# Sequence variants of a minibinder against replicative DNA helicase

The target is a replicative DNA helicase from Spongiibacteraceae, possibly a single domain of it.

Target sequence: MNTKIFEQVHTLATDMLAAAESENSEQFSRLYQELQSICFDNEDDESKNHPVQWETLADFTEDAEEALRHYKKALGFADEIGARDYKASICYAQAMLLADEERLDEARSAIEEAQEYSNGLSDQELLDDIAELSKALEG

Starting binder sequence: SLEERLNRLFMRAALELLRDLGLEIDGDRASSAEQVIGDRTMVVRIDDDGSAAITVRDADGRVLFEESVADKRRDLRDLVLRAIAALEA

Backbone model:
Amino acid sequence: MNTKIFEQVHTLATDMLAAAESENSEQFSRLYQELQSICFDNEDDESKNHPVQWETLADFTEDAEEALRHYKKALGFADEIGARDYKASICYAQAMLLADEERLDEARSAIEEAQEYSNGLSDQELLDDIAELSKALEG
Amino acid sequence: SLEERLNRLFMRAALELLRDLGLEIDGDRASSAEQVIGDRTMVVRIDDDGSAAITVRDADGRVLFEESVADKRRDLRDLVLRAIAALEA
């Protein structure tokens, strides 16, 4: 993990949450563009990529199809480092987005992947979230 | 919420940074770890109340860095980044 990029991404996320809370859409848009630039300007440098920046970008992306593309990027990098905790978290986020879009068959597939990646993890809150969404999608 | 998911994501990343330094910490319960890194020693502690603390000492035992945060889910990542900077000072 590149600690400079991680610090930049974390600062941007914190400031974007504050901008959203204060309904400052101009500041939110500027910060989102900075985060987007960090992700895409470094996308070809393997030493500067990690699931954190791409998942963060996806979490703040309003357009569903664009967000799904960013989650797919994040999942690819999580797979490269063999990080099952990131994979489970990303698949859960995809499932939530797909469910919100009423794309229920795709949401069920995504949550099944999240369950599979979550086996053996100690993050009880993530495990509980996955189980809750899986149950909601059965009905 | 988005804030809760991001806090978990960044806490996960902070724990990964600590593990890469040789500090294995269970973020879900009270725990502590100590590691010698170069000529420095880092100690990380997670307490039952959700707080976290990091101390960095030089070879003579002098404190180079000592900070704590009340809420690890929000603030562990910043604490870890500042402690890493102290290792490199």

All structures described here, and the effects of all changes, come from computational prediction rather than measurement.

## Round 1: R to A at position 8

Changing R to A at position 8, in the binder's first helix, leaves predicted binding essentially unchanged. R8 forms salt bridges with target E125 and D129, whereas alanine makes no lasting contact. Meanwhile, binder R5 gains contacts with target E55, D59 and S89, which may offset the loss. The starting design remains the baseline.

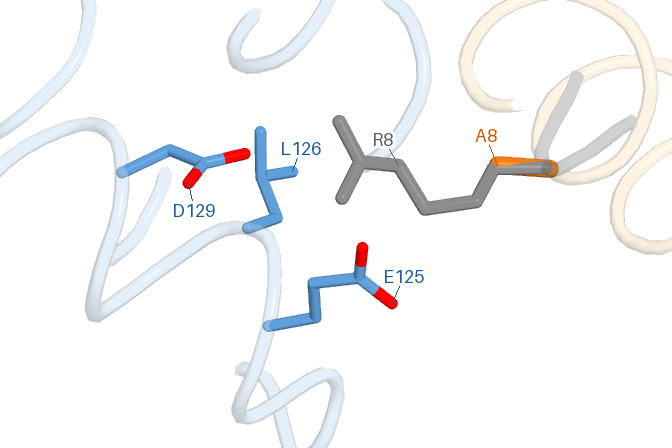
R to A at position 8, with the old side chain in gray, the new one in orange and target E125, L126 and D129 in blue. Only one of the repeated predictions is pictured each time, with dashes for its possible hydrogen bonds; the text goes by what most predictions agree on, which may be fewer bonds.

## Round 2: L to Y at position 2

With L to Y at position 2, early in the first helix, predicted binding is reduced. Both side chains rest against target L17, D59 and F60, and tyrosine adds hydrogen bonds to the backbone of the last two. The contacts do not explain the decline, although the rigid ring may fit less comfortably than leucine. The baseline keeps L2.

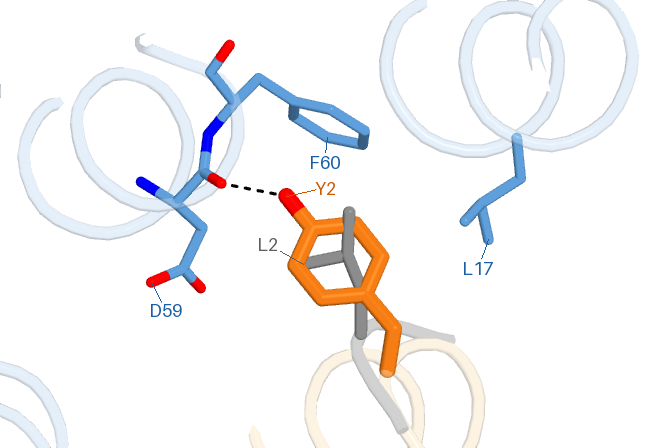
L to Y at position 2, beside target L17, D59 and F60.

## Round 3: R to M at position 12, E to I at 16, R to S at 73

Combining R to M at position 12, E to I at position 16 and R to S at position 73 gives a poorer predicted binder. In the first helix, M12 stays against target D85 and Y86 but loses the salt bridge to D123, and I16 trades hydrogen bonds with target H50 and Y86 for packing against I81 and Y86. In the second helix, S73 gives up the bridge to target E125. Any of these polar losses could matter, and all three changes are dropped.

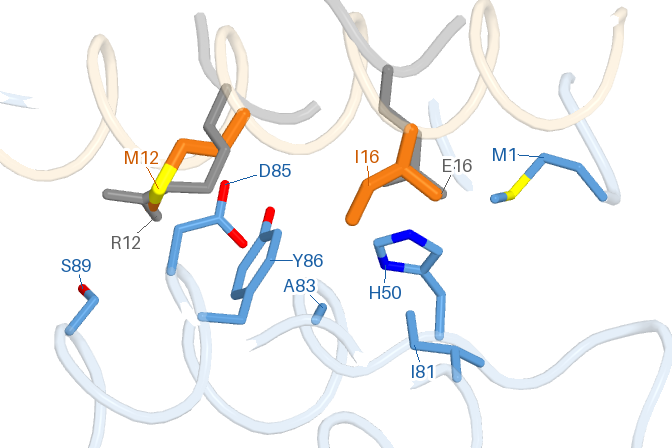
E to I at position 16 and R to M at position 12, near target H50, I81, D85 and Y86.

## Round 4: E to M at position 16

On its own, E to M at position 16 reduces predicted binding. Methionine preserves contact with target M1 and H50 and reaches I81, but lacks the glutamate's hydrogen bonds to H50 and Y86. The added nonpolar contact appears to be an inadequate substitute, and E16 stays.

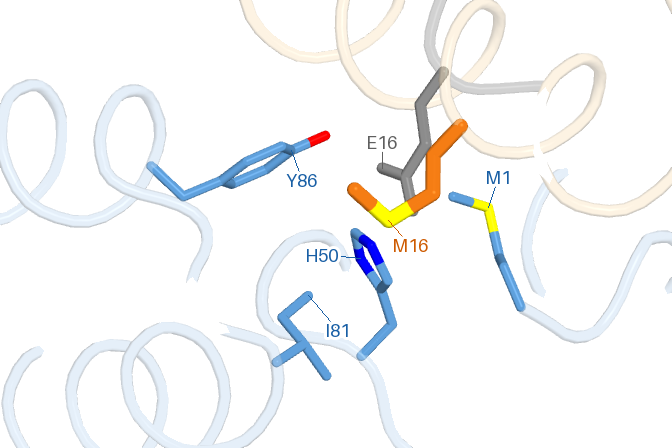
E to M at position 16, among target M1, H50, I81 and Y86.

## Round 5: E to R at position 3, R to L at 8, D to Y at 28

Predicted binding is about the same after E to R at position 3, R to L at position 8 and D to Y at position 28. In the first helix, R3 adds a salt bridge to target E21, while L8 loses those to target E125 and D129. In a binder loop, Y28 settles against target S122 and D123, which the aspartate only grazes. Gains and losses may cancel, and the baseline stands.

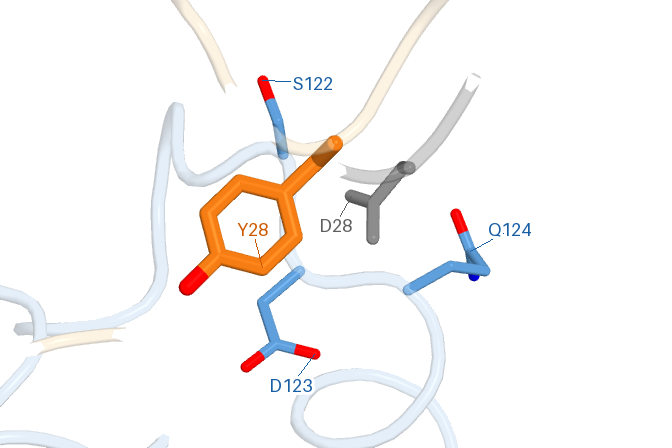
D to Y at position 28, next to target S122, D123 and Q124.

## Round 6: R to P at position 12, L to G at 17, D to A at 28

The variant with R to P at position 12, L to G at position 17 and D to A at position 28 is a far poorer predicted binder. It cannot be placed reliably on the target, so its contacts are unknown. In the baseline, binder R12 engages target D85, Y86 and D123, and binder L17 covers target M1 and F6. Proline and glycine remove these side chains and may also destabilize the first helix. Nothing is carried forward.

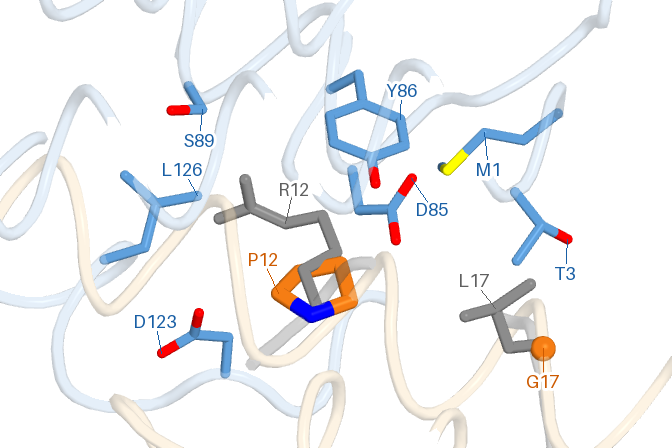
R to P at position 12 and L to G at position 17, with target M1, D85, Y86 and D123.

## Round 7: A to W at position 13

Changing A to W at position 13, in the first helix, reduces predicted binding. Tryptophan retains the alanine's contacts with target M1 and F6 and its backbone hydrogen bond to Y86, and also reaches V52. No lost contact accounts for the result, but such a bulky ring may crowd a place where the helix runs close to the target. The change is discarded.

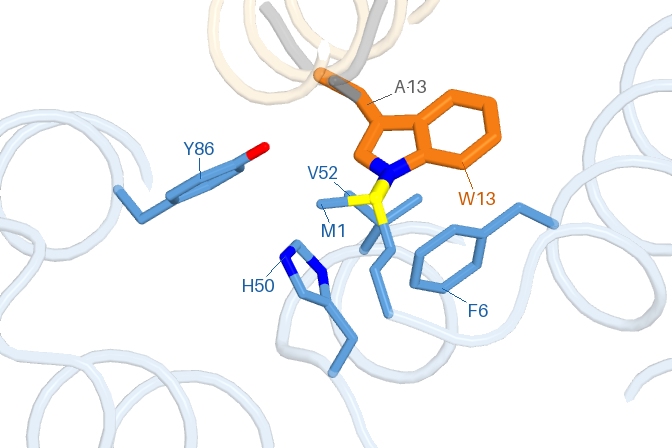
A to W at position 13, facing target M1, F6, V52 and Y86.

## Round 8: R to Q at position 8, L to K at 9, F to Y at 10

Together, R to Q at position 8, L to K at position 9 and F to Y at position 10 make a poorer predicted binder. Along the first helix, Q8 replaces salt bridges with a hydrogen bond to target E125. Binder K9 leaves target Y86 and bonds with T56 and D59. Binder Y10 also hydrogen bonds to target T56, but loses V9, A13 and V52. Trading nonpolar packing for polar contacts may be costly here, though no single change can be blamed. The baseline is retained.

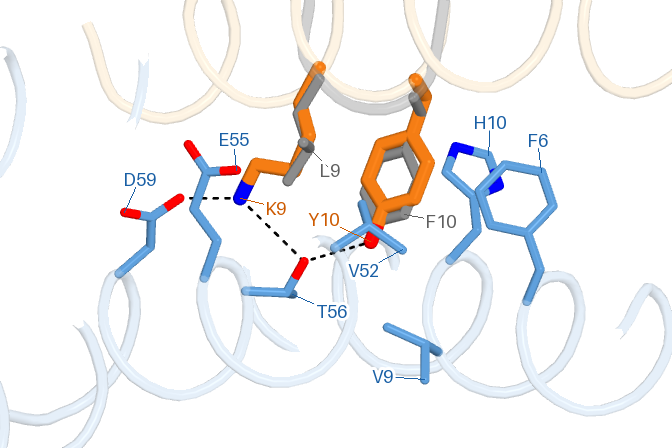
F to Y at position 10 and L to K at position 9, with target F6, V52, T56 and D59.

## Round 9: R to D at position 5, A to Y at 14, R to E at 73

Predicted binding is greatly reduced by R to D at position 5, A to Y at position 14 and R to E at position 73. Binder R5 and R73 form salt bridges with target D59 and E125, respectively, and their replacements put negative charge near target D129 and E125. In the first helix, Y14 gains contact with target F6 and H10. The charge reversals plausibly outweigh that gain, and the set is dropped.

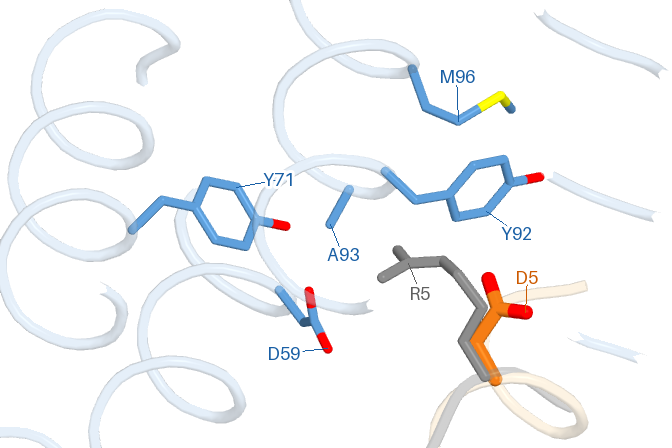
R to D at position 5, near target D59, Y71, Y92 and M96.

## Round 10: A to G at position 13

Changing A to G at position 13 greatly improves predicted binding. Glycine gives up the methyl group's contacts with target M1 and F6 but keeps the backbone hydrogen bond to Y86. Elsewhere, binder D20 gains a hydrogen bond to the backbone of target M1, and binder D28 meets target S122. Although glycine usually costs helix stability, it may let this helix sit closer, which would also fit the tryptophan result. This variant becomes the baseline.

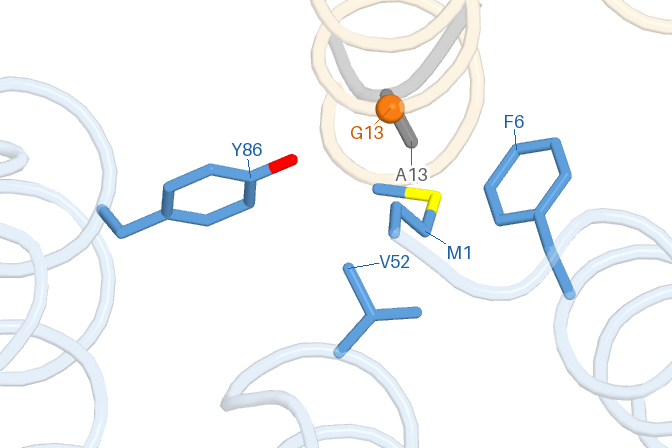
A to G at position 13, facing target M1, F6, V52 and Y86.

## Round 11: L to R at position 6, G to S at 13, D to N at 26

A far poorer predicted binder results from L to R at position 6, G to S at position 13 and D to N at position 26. The prediction finds no dependable arrangement of the complex. Arginine puts a long, charged side chain where binder L6 lies against target L17 and F60, and serine restores bulk at position 13. Either seems a likelier cause than the change to binder loop residue D26, which only brushes target S122. The round 10 baseline stands.

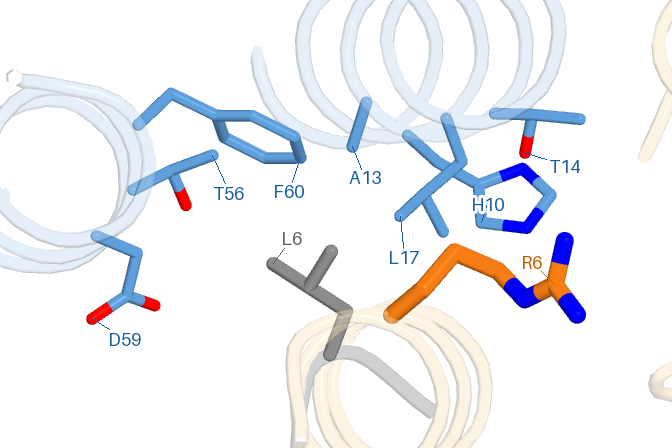
L to R at position 6, with target L17, T56, D59 and F60.

## Round 12: V to A at position 43

V to A at position 43 has no appreciable effect on predicted binding. This position lies in the binder's second strand, where neither side chain makes a persistent contact with the target. The baseline keeps valine.

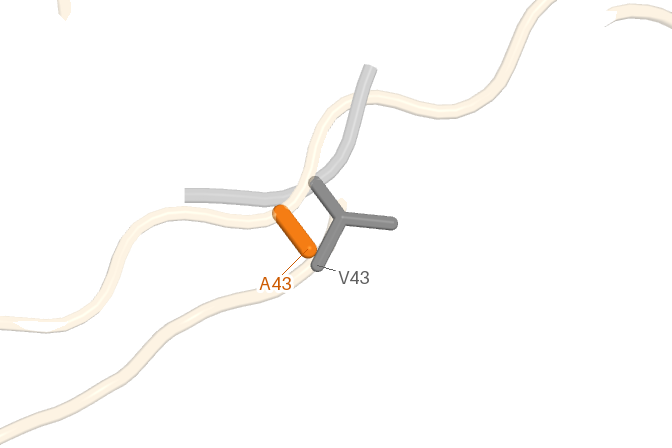
V to A at position 43, with no target residue close enough to draw.

## Round 13: S to N at position 1

Predicted binding is effectively unchanged by S to N at position 1. Neither residue engages the target consistently from the binder's N-terminal loop, which probably explains the tolerance. Serine is retained.

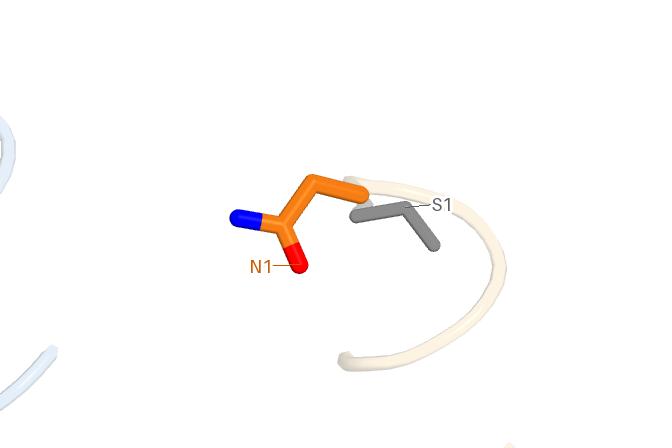
S to N at position 1, with no target residue near enough to appear.

## Round 14: F to Y at position 10, E to D at 16, I to L at 84

The changes F to Y at position 10, E to D at position 16 and I to L at position 84 yield a comparable predicted binder. Binder Y10 loses target V9 but adds a hydrogen bond to T56. Binder D16 preserves the hydrogen bonds to target H50 and Y86, and position 84, in the second helix, skims target T3 with either side chain. These conservative changes seem to preserve the main interactions, but none is adopted.

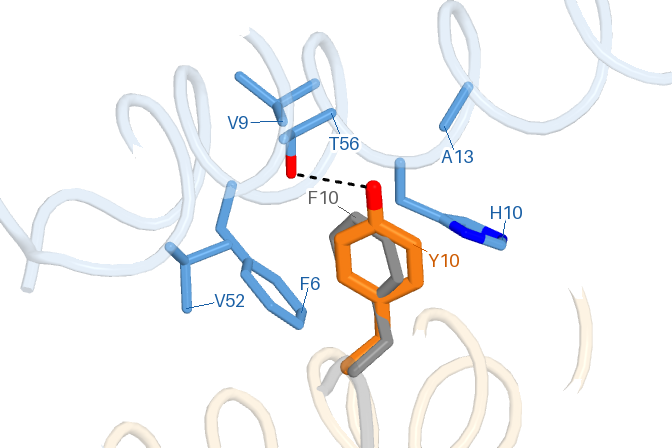
F to Y at position 10, among target F6, V9, H10, V52 and T56.

## Round 15: L to D at position 6, E to R at 16, R to A at 77

With L to D at position 6, E to R at position 16 and R to A at position 77, predicted binding is improved. Binder D6 keeps target L17 but loses F60, and binder R16 retains only target M1. In the second helix, A77 lies against target F6 and H10 without the arginine's hydrogen bond to H10.

The contacts do not readily explain the improvement. Binder L9 and F10 newly reach target T56, so a shift in seating may compensate for the lost bonds. All three changes enter the baseline, though none can be credited individually.

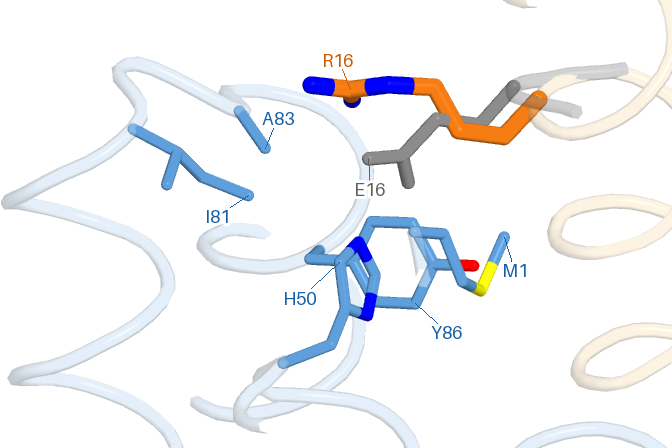
E to R at position 16, near target M1, H50, I81 and Y86.

## Round 16: D to E at position 6, F to M at 10, R to E at 16

Making D to E at position 6, F to M at position 10 and R to E at position 16 produces a better predicted binder. Binder E6 moves from target L17 to D59 and F60, despite sharing the charge of D59. Binder M10 holds target F6, H10 and T56 while giving up V9 and A13. Binder E16 recovers the hydrogen bonds to target H50 and Y86, a plausible contributor given round 4, though not isolated here. This variant is the new baseline.

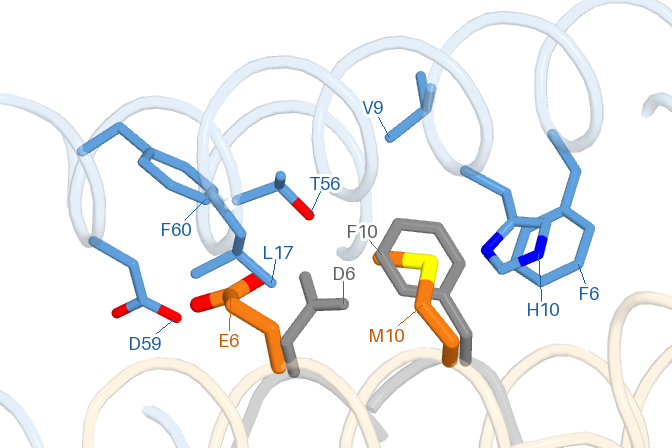
F to M at position 10 and D to E at position 6, with target F6, H10, T56, D59 and F60.

## Round 17: R to D at position 5, L to V at 81, I to T at 84

Combining R to D at position 5, L to V at position 81 and I to T at position 84 sharply reduces predicted binding. Binder D5 loses the salt bridges to target E55 and D59 and sits near the like-charged D129. In the second helix, V81 still meets target F6 and E7, but T84 scarcely reaches target T3, and binder D78 loses target H10. The reversal at position 5, shared with round 9, is the leading suspect, although it is never tested alone. The baseline is kept.

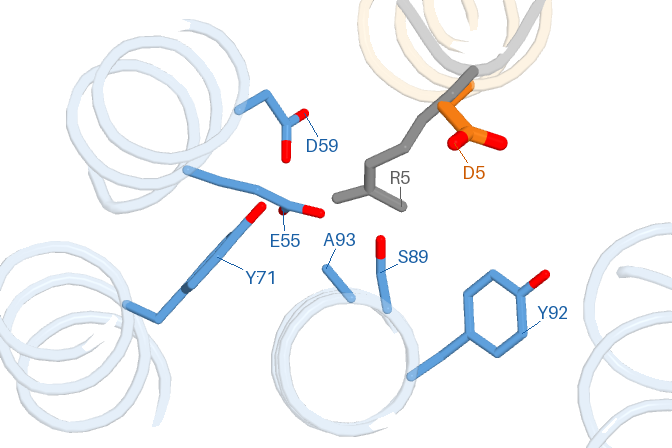
R to D at position 5, near target E55, D59, S89 and Y92.

## Round 18: D to E at position 20

After D to E at position 20, late in the first helix, predicted binding is practically unchanged. Both acids hydrogen bond to the backbone of target M1, and the longer glutamate's extra packing there appears to add little. Aspartate stays.

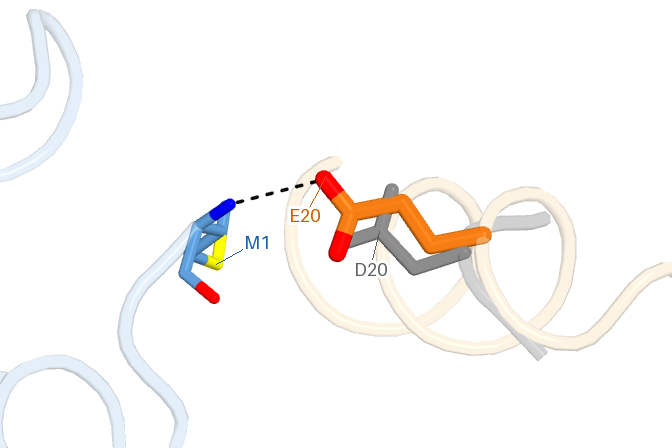
D to E at position 20, beside target M1.

## The final design and what the predictions favor

The best design overall is the round 16 variant, a far better predicted binder than the start. Its net changes are L to E at position 6, F to M at position 10, A to G at position 13 and R to A at position 77.

Final binder sequence: SLEERENRLMMRGALELLRDLGLEIDGDRASSAEQVIGDRTMVVRIDDDGSAAITVRDADGRVLFEESVADKRRDLADLVLRAIAALEA

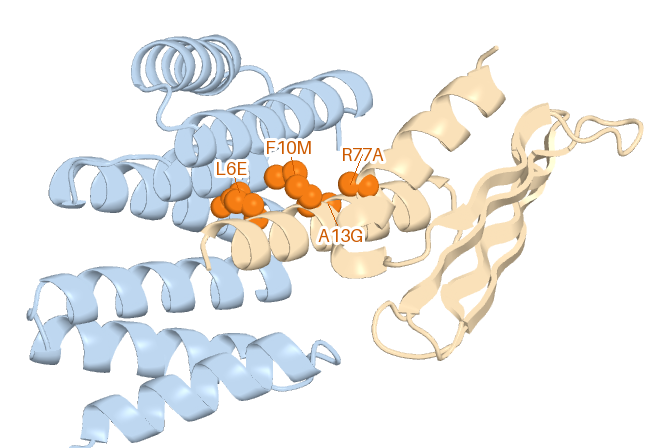
The final complex, with the target in pale blue, the binder in pale orange and side chains that differ from the start as orange spheres.

The predictions favor an interface carried mainly by the binder's first helix, with glycine at position 13 as the clearest single preference. Nonpolar side chains supply the packing: binder L2 against target L17 and F60, binder L9 against target V52 and Y86, and binder M10 and L17 around target F6. The second helix supports them with A77 and L81.

The target's acidic residues appear to favor arginine, with binder R5 facing E55 and D59, binder R12 facing D123 and binder R73 facing E125. Binder R8 is dispensable in the starting design. An acid at position 16 suits target H50 and Y86, though it is not essential, and position 6 tolerates an acid in the combinations tried.

The predictions argue against bulk at position 13, tyrosine at 2 and nonpolar residues at 16. On the weaker evidence of combined changes, they also disfavor acids at positions 5 and 73, positive charge at 6 and 9, and helix-breaking residues at 12 and 17.